# Designing a minibinder for a DUF2911 domain-containing protein

The surface this binder covers is made largely of loops. It offers a tryptophan and a phenylalanine for nonpolar side chains to rest against, and beside them a stretch where leucine and proline mingle with charged residues. It belongs to a DUF2911 domain-containing protein from Bacteroidota.

Target sequence: MKIFKILFFFTLITLIGCNTKSPRQQASGKIEGVAITVDYGAPSVKGRTVWGGLEPYDKVWRAGANENTTISFDKNVTINGQPLPAGKYGFFIIPKEHGDWIVIFNKKNDEWGAFSYKQEEDALRVTLTPQFTTDVQEQLKYTVAENSIGFAWEKVRLNILVKKQ

Starting binder, 73 residues: SAEDEATEIIAEMMKDGDIDKDKIEELLKEAFGVDEVEEDKVEIAVSILKKAVDDGKEYTLDDIRYMMIQIMI

Folding the sequences together gives this model.
């Protein structure tokens, strides 16, 4: 068996695997002793128009890729000052062309995307002021920081303030 | 447009309750102008549409179009 053929075969398999679907990612940490986990699909920009294109304004967005983004809290919290019980929530965002964006914690957390989203299952909606950067976050990323859950994709940044109740 | 035609055909499949995997694959190729759609993406689309039919929830043409875009991301 020739080394050249083996190398060529492995390279082809690797390239095919990278083109399937957005990878599943996880971010975790503690805020005021509350254990937090974000589980999400991480899409990339890939030279496309994200806001107002792939993700229309004024439409509930799955805030990730494929299966629901979930955010779990092992204790009761406030989200930007509004109460949210301990639990695991489906997380969604409504992008806005102008003004504050809406983030949604939904009691349904195990569906694909926003196709079956129902507002009556919302546990909480909060408005957030988006930050816009000059740098592009190519792959969508969540972080759990000292006092917030961070979201970054393309030029948009959101900070979700979390406190223990 | 090809997206509009695909959306309307999918809506008719949903009304009939008869989601055809091979037809979904062809509609995605036509709507996005691609030669191939990965099997995983076709299977996700079929699964979502079958669940939607089983749930009996009404969907707009815009909902179906957006679902196709989200599949292909």
């Amino acid at each position: 068996m020739k080394i050249f053929k083996i190398l060529f075969f492995f390279t082809l398999i690797t390239l095919i695997g990278c083109n399937t679907k957005s990878p599943r990612q996880q971010a975790s940490g503690k805020i005021e002793g509350v254990a937090i986990t974000v589980d999400y699909g991480a899409p990339s920009v890939k030279g496309r128009t994200v806001w107002g294109g792939l993700e229309p304004y004024d439409k509930v967005w799955r805030a990730g890729a494929n299966e629901n983004t979930t955010i779990s809290f092992d204790k009761n919290v406030t989200i930007n000052g509004q109460p949210l019980p301990a639990g695991k929530y489906g997380f969604f965002i409504i992008p806005k062309e102008h003004g504050d964006w809406i983030v949604i914690f939904n009691k349904k957390n195990d569906e694909w995307g926003a196709f079956s989203y129902k507002q009556e299952e919302d546990a909480l909606r909060v408005t957030l002021t988006p930050q816009f950067t000059t740098d592009v976050q190519e792959q969508l990323k969540y972080t759990v920081a000292e006092n917030s859950i961070g979201f970054a994709w393309e030029k948009v940044r959101l900070n979700i303030l979390v406190k223990k109740q | 447009s090809a997206e509009d035609e695909a959306t309307e055909i999918i809506a008719e499949m949903m009304k009939d309750g008869d989601i055809d995997k091979d037809k979904i694959e062809e509609l995605l190729k036509e709507a996005f102008g691609v030669d191939e759609v990965e099997e995983d993406k076709v299977e996700i689309a079929v699964s979502i549409l079958k669940k939607a039919v089983d749930d009996g929830k009404e969907y707009t043409l815009d909902d179906i179009r957006y679902m196709m875009i989200q599949i292909m991301i």

All structures and binding effects here are computed rather than measured, and they may be mistaken.

At the start, the binder's third and fourth helices make most of the contacts, covering target Trp112 and Phe115 and the region from Leu54 to Arg62. Each mutant is built from the incumbent, the best design so far, and compared with it.

## p.Tyr66Arg

What happens when arginine replaces Tyr66 in the binder's fourth helix? The mutant ranks lower. The tyrosine hydrogen-bonds to target Glu55 and lies against Pro56 and Lys59, whereas the mutant cannot be placed reliably. Arginine might seem a natural partner for Glu55, but it lacks the ring and brings positive charge near Lys59, either of which could hurt.

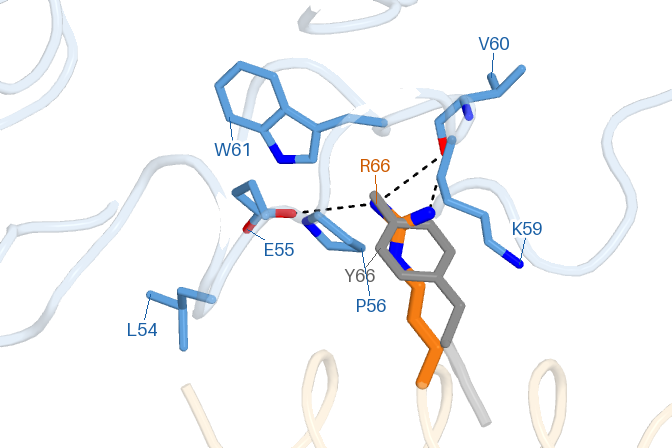
The p.Tyr66Arg site near target Glu55, Pro56 and Lys59, with the old side chain gray, the new one orange and target residues blue. Only one of the repeated predictions is pictured each time, with dashes for its possible hydrogen bonds; a bond that most other predictions lack is treated as absent in the text.

## p.Ile71Pro

How does proline fare at binder position 71, late in the same helix? The modelled interface deteriorates sharply. Ile71 rests against target Trp112, and with proline no dependable binding arrangement emerges. Proline has no backbone amide hydrogen to donate, so it probably distorts the helix as well as removing a nonpolar contact.

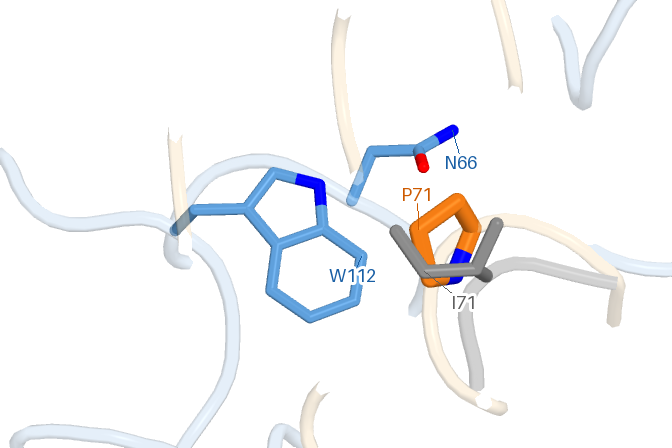
The p.Ile71Pro mutant superposed on the earlier pose, beside target Asn66 and Trp112.

## p.Gln70Leu

Can leucine stand in for the binder's neighboring Gln70? This replacement is predicted to impair binding severely. The glutamine hydrogen-bonds to target Glu55, Arg62 and the backbone of Leu54, while lying against Arg62 and Trp112. Leucine is similar in size, but its side chain makes no hydrogen bonds, which may explain why the mutant's placement is uncertain.

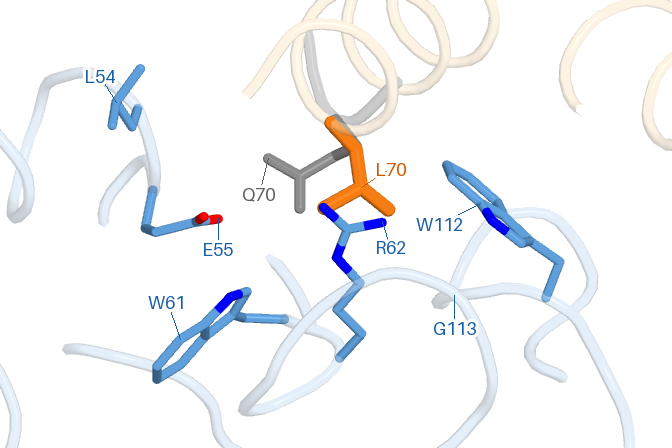
The p.Gln70Leu mutant overlaid on the earlier pose, among target Leu54, Glu55, Arg62 and Trp112.

## p.Gln70Arg

What about a polar, charged residue at the same position? Arginine also ranks far lower, and the model cannot settle on a complex. Glutamine's amide both donates and accepts hydrogen bonds, which suits a site holding both target Glu55 and Arg62. Arginine's side chain only donates, is longer, and may repel Arg62.

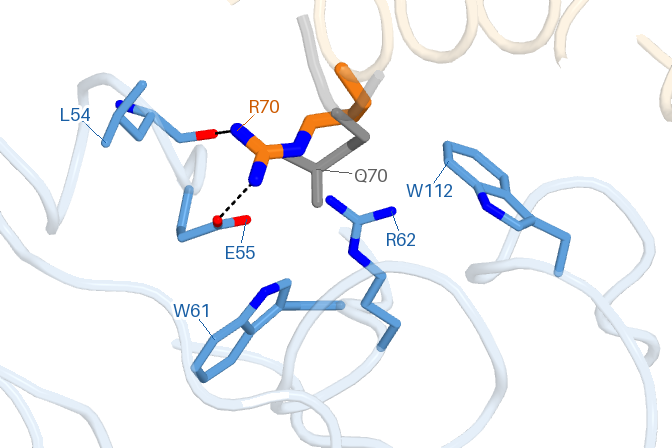
The p.Gln70Arg site with target Leu54, Glu55, Arg62 and Trp112.

## p.Ile48Ala

What follows from trimming Ile48, in the binder's third helix, to alanine? The modelled interface deteriorates. Isoleucine spans target Trp112 and Phe115, while alanine only grazes Phe115. Binder Met14 and Leu49 now meet Phe115, and Lys51 leans on target Glu111, but these gains apparently do not replace a side chain that reaches both rings.

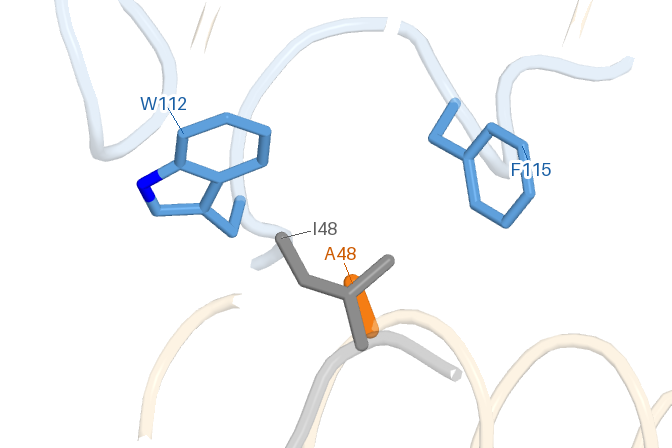
The p.Ile48Ala site next to target Trp112 and Phe115.

## p.Met67Asp

How is aspartate received in place of Met67, in the binder's fourth helix? It is predicted to impair binding. Methionine lays a flexible, nonpolar chain against target Phe115, and the mutant yields no trustworthy arrangement. A short carboxylate is costly to strip of water and probably suits this aromatic face poorly.

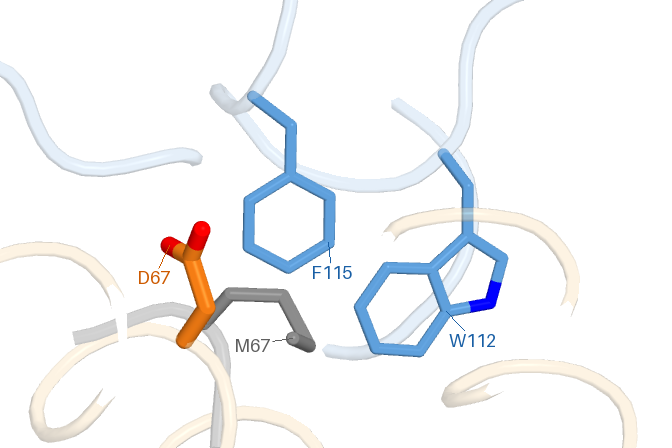
The p.Met67Asp site beside target Trp112 and Phe115.

## p.Ile73Tyr

Does tyrosine suit the binder's last position, just beyond the fourth helix? The mutant ranks lower. Like Ile73, the tyrosine touches target Leu54, and its backbone adds a hydrogen bond to Arg48. However, binder Gln70 loses its bond to the Leu54 backbone, suggesting that the larger residue disturbs a more valuable interaction nearby.

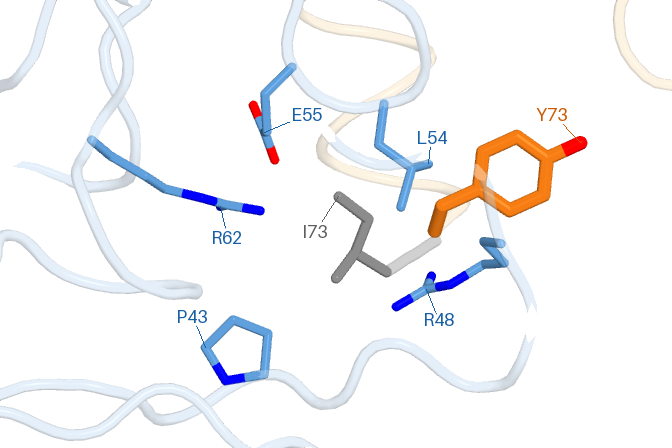
The p.Ile73Tyr site among target Pro43, Arg48 and Leu54.

## p.Ile73Leu

And if Ile73 becomes its isomer, leucine? Here too the modelled interface deteriorates. Isoleucine's contact with target Leu54 gives way to an uncertain placement of the whole binder. Since tyrosine also falls short, isoleucine's particular shape may matter, though no contact shows how.

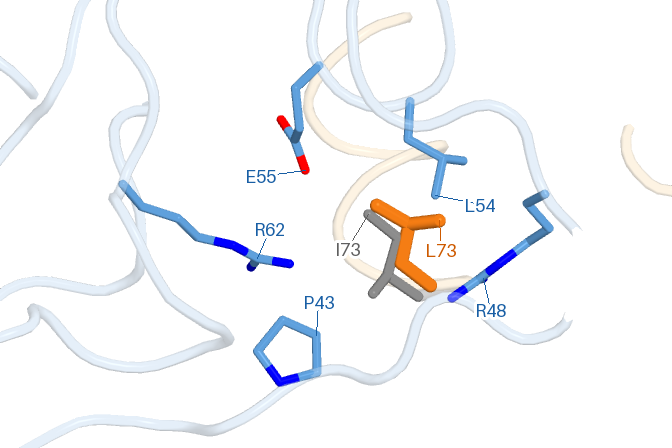
The p.Ile73Leu mutant superposed on the earlier pose, near target Pro43, Arg48 and Leu54.

## p.Gln70Phe

What does an aromatic ring do at binder position 70? Predicted binding suffers greatly, and no reliable complex forms in the model. Phenylalanine could in principle lie against target Trp112, but it cannot reproduce the bonds to Leu54, Glu55 and Arg62. Together with leucine and arginine, it points to a need for glutamine's compact, neutral amide.

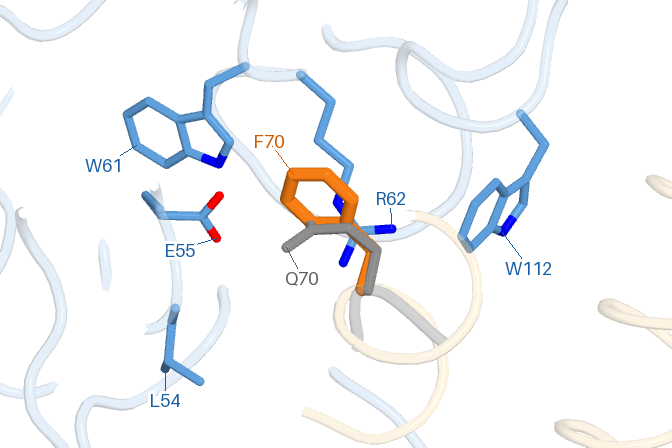
The p.Gln70Phe mutant overlaid on the earlier pose, with target Leu54, Glu55, Arg62 and Trp112.

## p.Phe32Tyr

What comes of adding a hydroxyl to Phe32, in the binder's second helix? The modelled interface improves, and this mutant becomes the incumbent. Neither ring has a lasting contact with the target. Elsewhere, binder Leu49 meets target Phe115 and binder Lys57 meets target Lys118. The effect is presumably indirect, perhaps a small adjustment of the binder's fold.

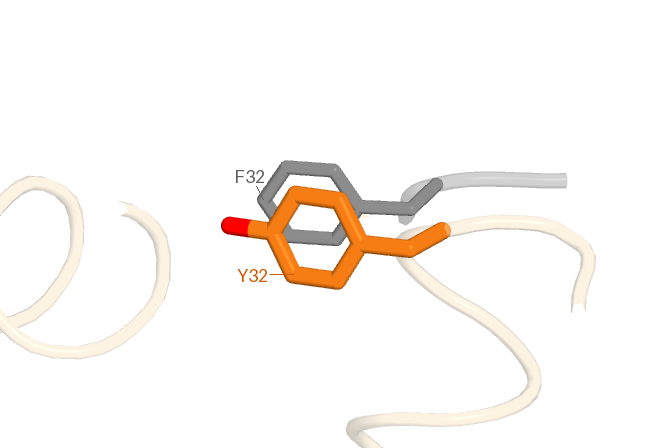
The p.Phe32Tyr site, with no target residue close enough to be drawn.

## p.Tyr66Phe

With Tyr32 carried forward, what comes of removing the hydroxyl from binder Tyr66? The mutant ranks far lower, and its position on the target is unresolved. Phenylalanine retains a ring that could cover target Pro56 and Lys59, but cannot form the hydrogen bond to Glu55 seen at the start. Taken with the arginine mutant, this suggests that the site favors a ring and a polar tip together.

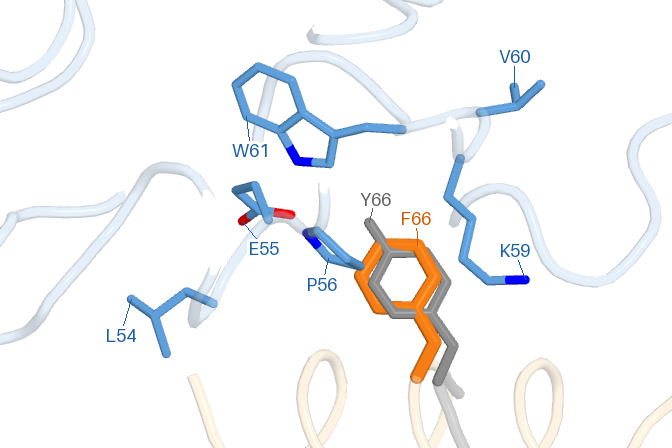
The p.Tyr66Phe site beside target Glu55, Pro56 and Lys59.

## p.Glu58Lys

How does the design respond to reversing the charge at position 58, in the loop before the binder's fourth helix? Predicted binding improves greatly, and Lys58 joins Tyr32 in the incumbent. Neither glutamate nor lysine holds a steady contact with the target, yet the binder shifts position. Its Tyr66 and Gln70 now reach target Phe115, and the Ile73 backbone hydrogen-bonds to target Ser22.

In exchange, binder Leu49 leaves Phe115, and Lys57 releases target Tyr117 and Lys118. The new seating may favor the fourth helix, but the contacts do not reveal why the charge reversal produces it.

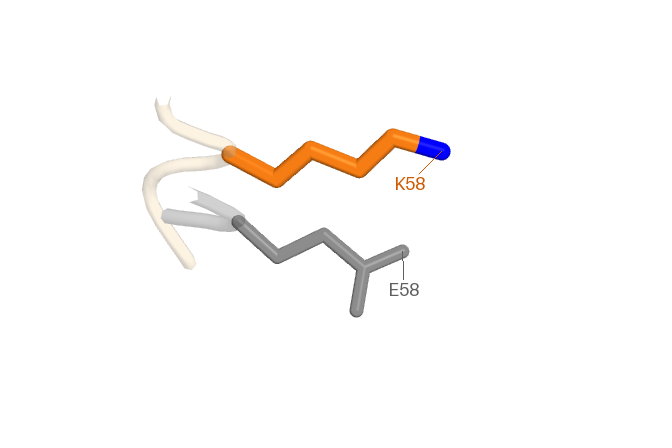
The p.Glu58Lys site, with the earlier binder superposed on the mutant's pose and no target residue near enough to be drawn.

## p.Met67Ala

Is a small nonpolar residue enough at binder position 67? The modelled interface deteriorates markedly. Alanine still touches target Phe115, but the binder moves, and its Ile48, Tyr66 and Gln70 all lose that ring. Binder Ala52 reaches Phe115 and Asp63 forms a salt bridge with target Lys59, without making up the loss. Both aspartate and alanine fall short here, so methionine's nonpolar length probably helps seat the helix.

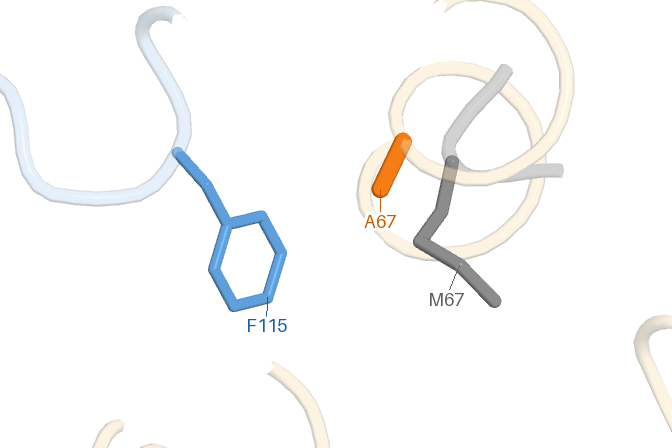
The p.Met67Ala site next to target Phe115.

## p.Ile48Ser

What does the small, polar serine do at binder position 48? It is predicted to impair binding heavily. Serine keeps contact with target Phe115 but not Trp112, and binder Tyr66 and Gln70 come away from Phe115. New contacts form from binder Glu38, Ala52 and Lys57 to target Asn19, Phe115 and Tyr117, respectively. As with alanine, the likely problem is too little bulk to span both aromatic rings.

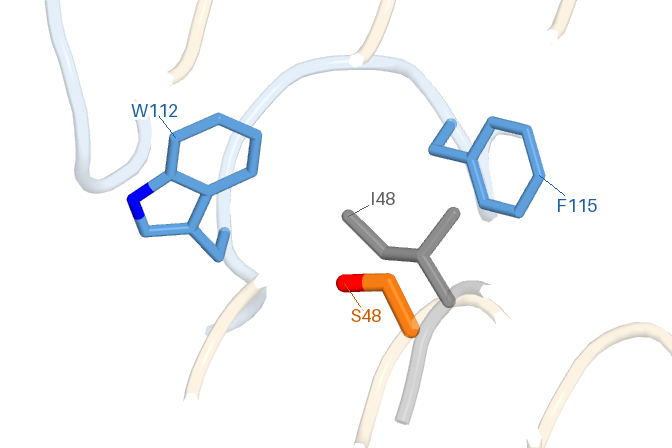
The p.Ile48Ser site beside target Trp112 and Phe115.

## p.Glu38Trp

What happens when tryptophan replaces Glu38, in the loop before the binder's third helix? The mutant ranks far lower. The incumbent's glutamate only brushes target Lys21, and tryptophan does no more against Asn19. The binder shifts, gaining contacts through Leu49 and Lys57 but losing those from Tyr66 and Gln70 to target Phe115 and from Ile73 to Ser22. A bulky ring may fit this polar edge poorly, and losing negative charge near Lys21 could also contribute.

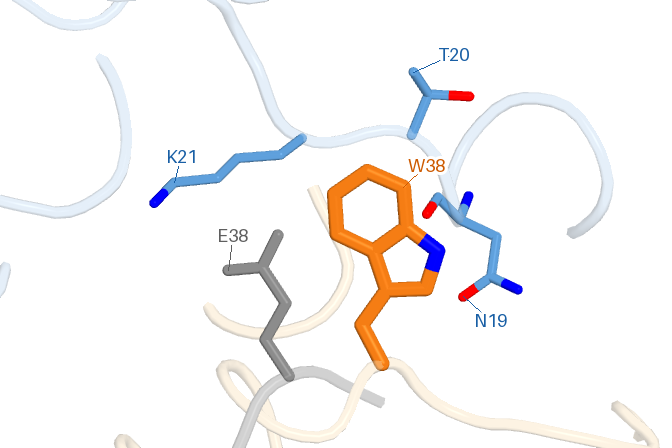
The p.Glu38Trp site near target Asn19, Thr20 and Lys21.

## p.Met72Gln

Can glutamine take over from Met72 at the end of the binder's fourth helix? The modelled interface deteriorates steeply. Methionine rests against target Asn19, while the mutant has no well-defined placement. The side chains are similar in length, so methionine's nonpolar character may be what counts, although this contact hardly explains so large an effect.

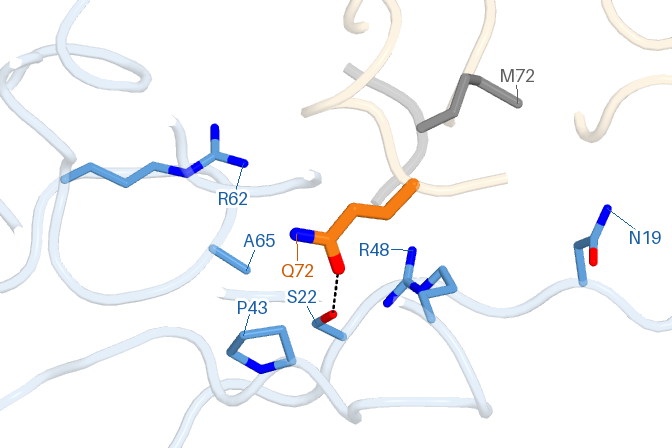
The p.Met72Gln site among target Asn19, Ser22, Pro43 and Arg62.

## p.Tyr59Trp

How does a larger ring fare at position 59, in the binder loop beside Lys58? This mutant ranks higher and becomes the incumbent. Tyr59 only skims target Phe115 in the shifted arrangement, whereas tryptophan sits firmly against it. The broader ring plausibly closes the gap, outweighing the loss of the bond between the binder's Ile73 backbone and target Ser22.

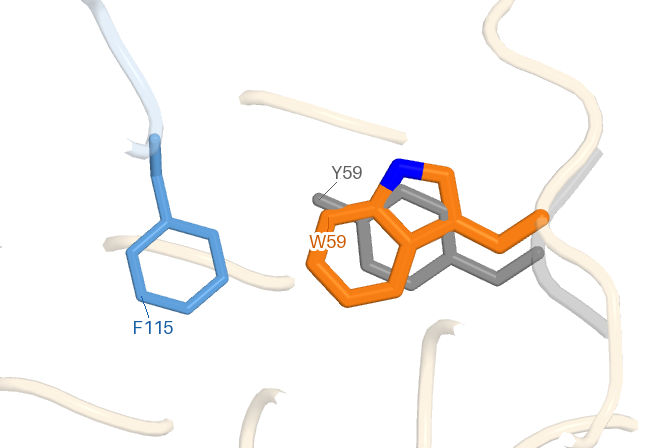
The p.Tyr59Trp site next to target Phe115.

## The resulting design

The best design overall carries p.Phe32Tyr+p.Glu58Lys+p.Tyr59Trp. It ranks far above the starting binder, and its interface is predicted with confidence.

Final sequence: SAEDEATEIIAEMMKDGDIDKDKIEELLKEAYGVDEVEEDKVEIAVSILKKAVDDGKKWTLDDIRYMMIQIMI

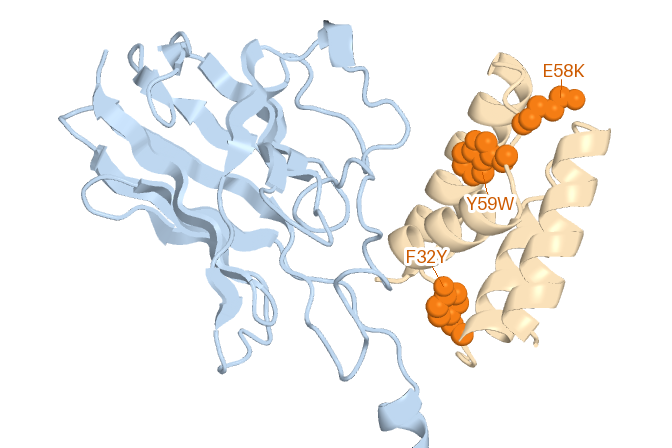
The whole final complex, with the target pale blue, the binder pale orange and the side chains that differ from the start as orange spheres.

## What this target wants from a binder

The predictions favor generous nonpolar cover for target Trp112 and Phe115. Binder Ile48 spans both, Ile44 and Ile71 meet Trp112, and Met67 and Trp59 meet Phe115. Small or polar side chains at 48 and 67, and proline at 71, are best avoided.

Beside that patch, the predictions favor precise polar chemistry. Binder Gln70 bonds to target Leu54, Glu55 and Arg62, and leucine, arginine and phenylalanine all serve it much less well. Position 66 prefers tyrosine to arginine or phenylalanine. It covers target Pro56, Lys59 and Phe115, although the final model lacks its early hydrogen bond to Glu55.

At the rim, binder Met72 against target Asn19 and Ile73 against Pro43 are worth keeping, as even similarly sized replacements rank lower. Near target Lys21, which forms a salt bridge with binder Asp40, glutamate is favored over tryptophan at position 38. Finally, the predictions favor Tyr32 and Lys58, neither of which steadily touches the target, so residues outside the interface also deserve attention.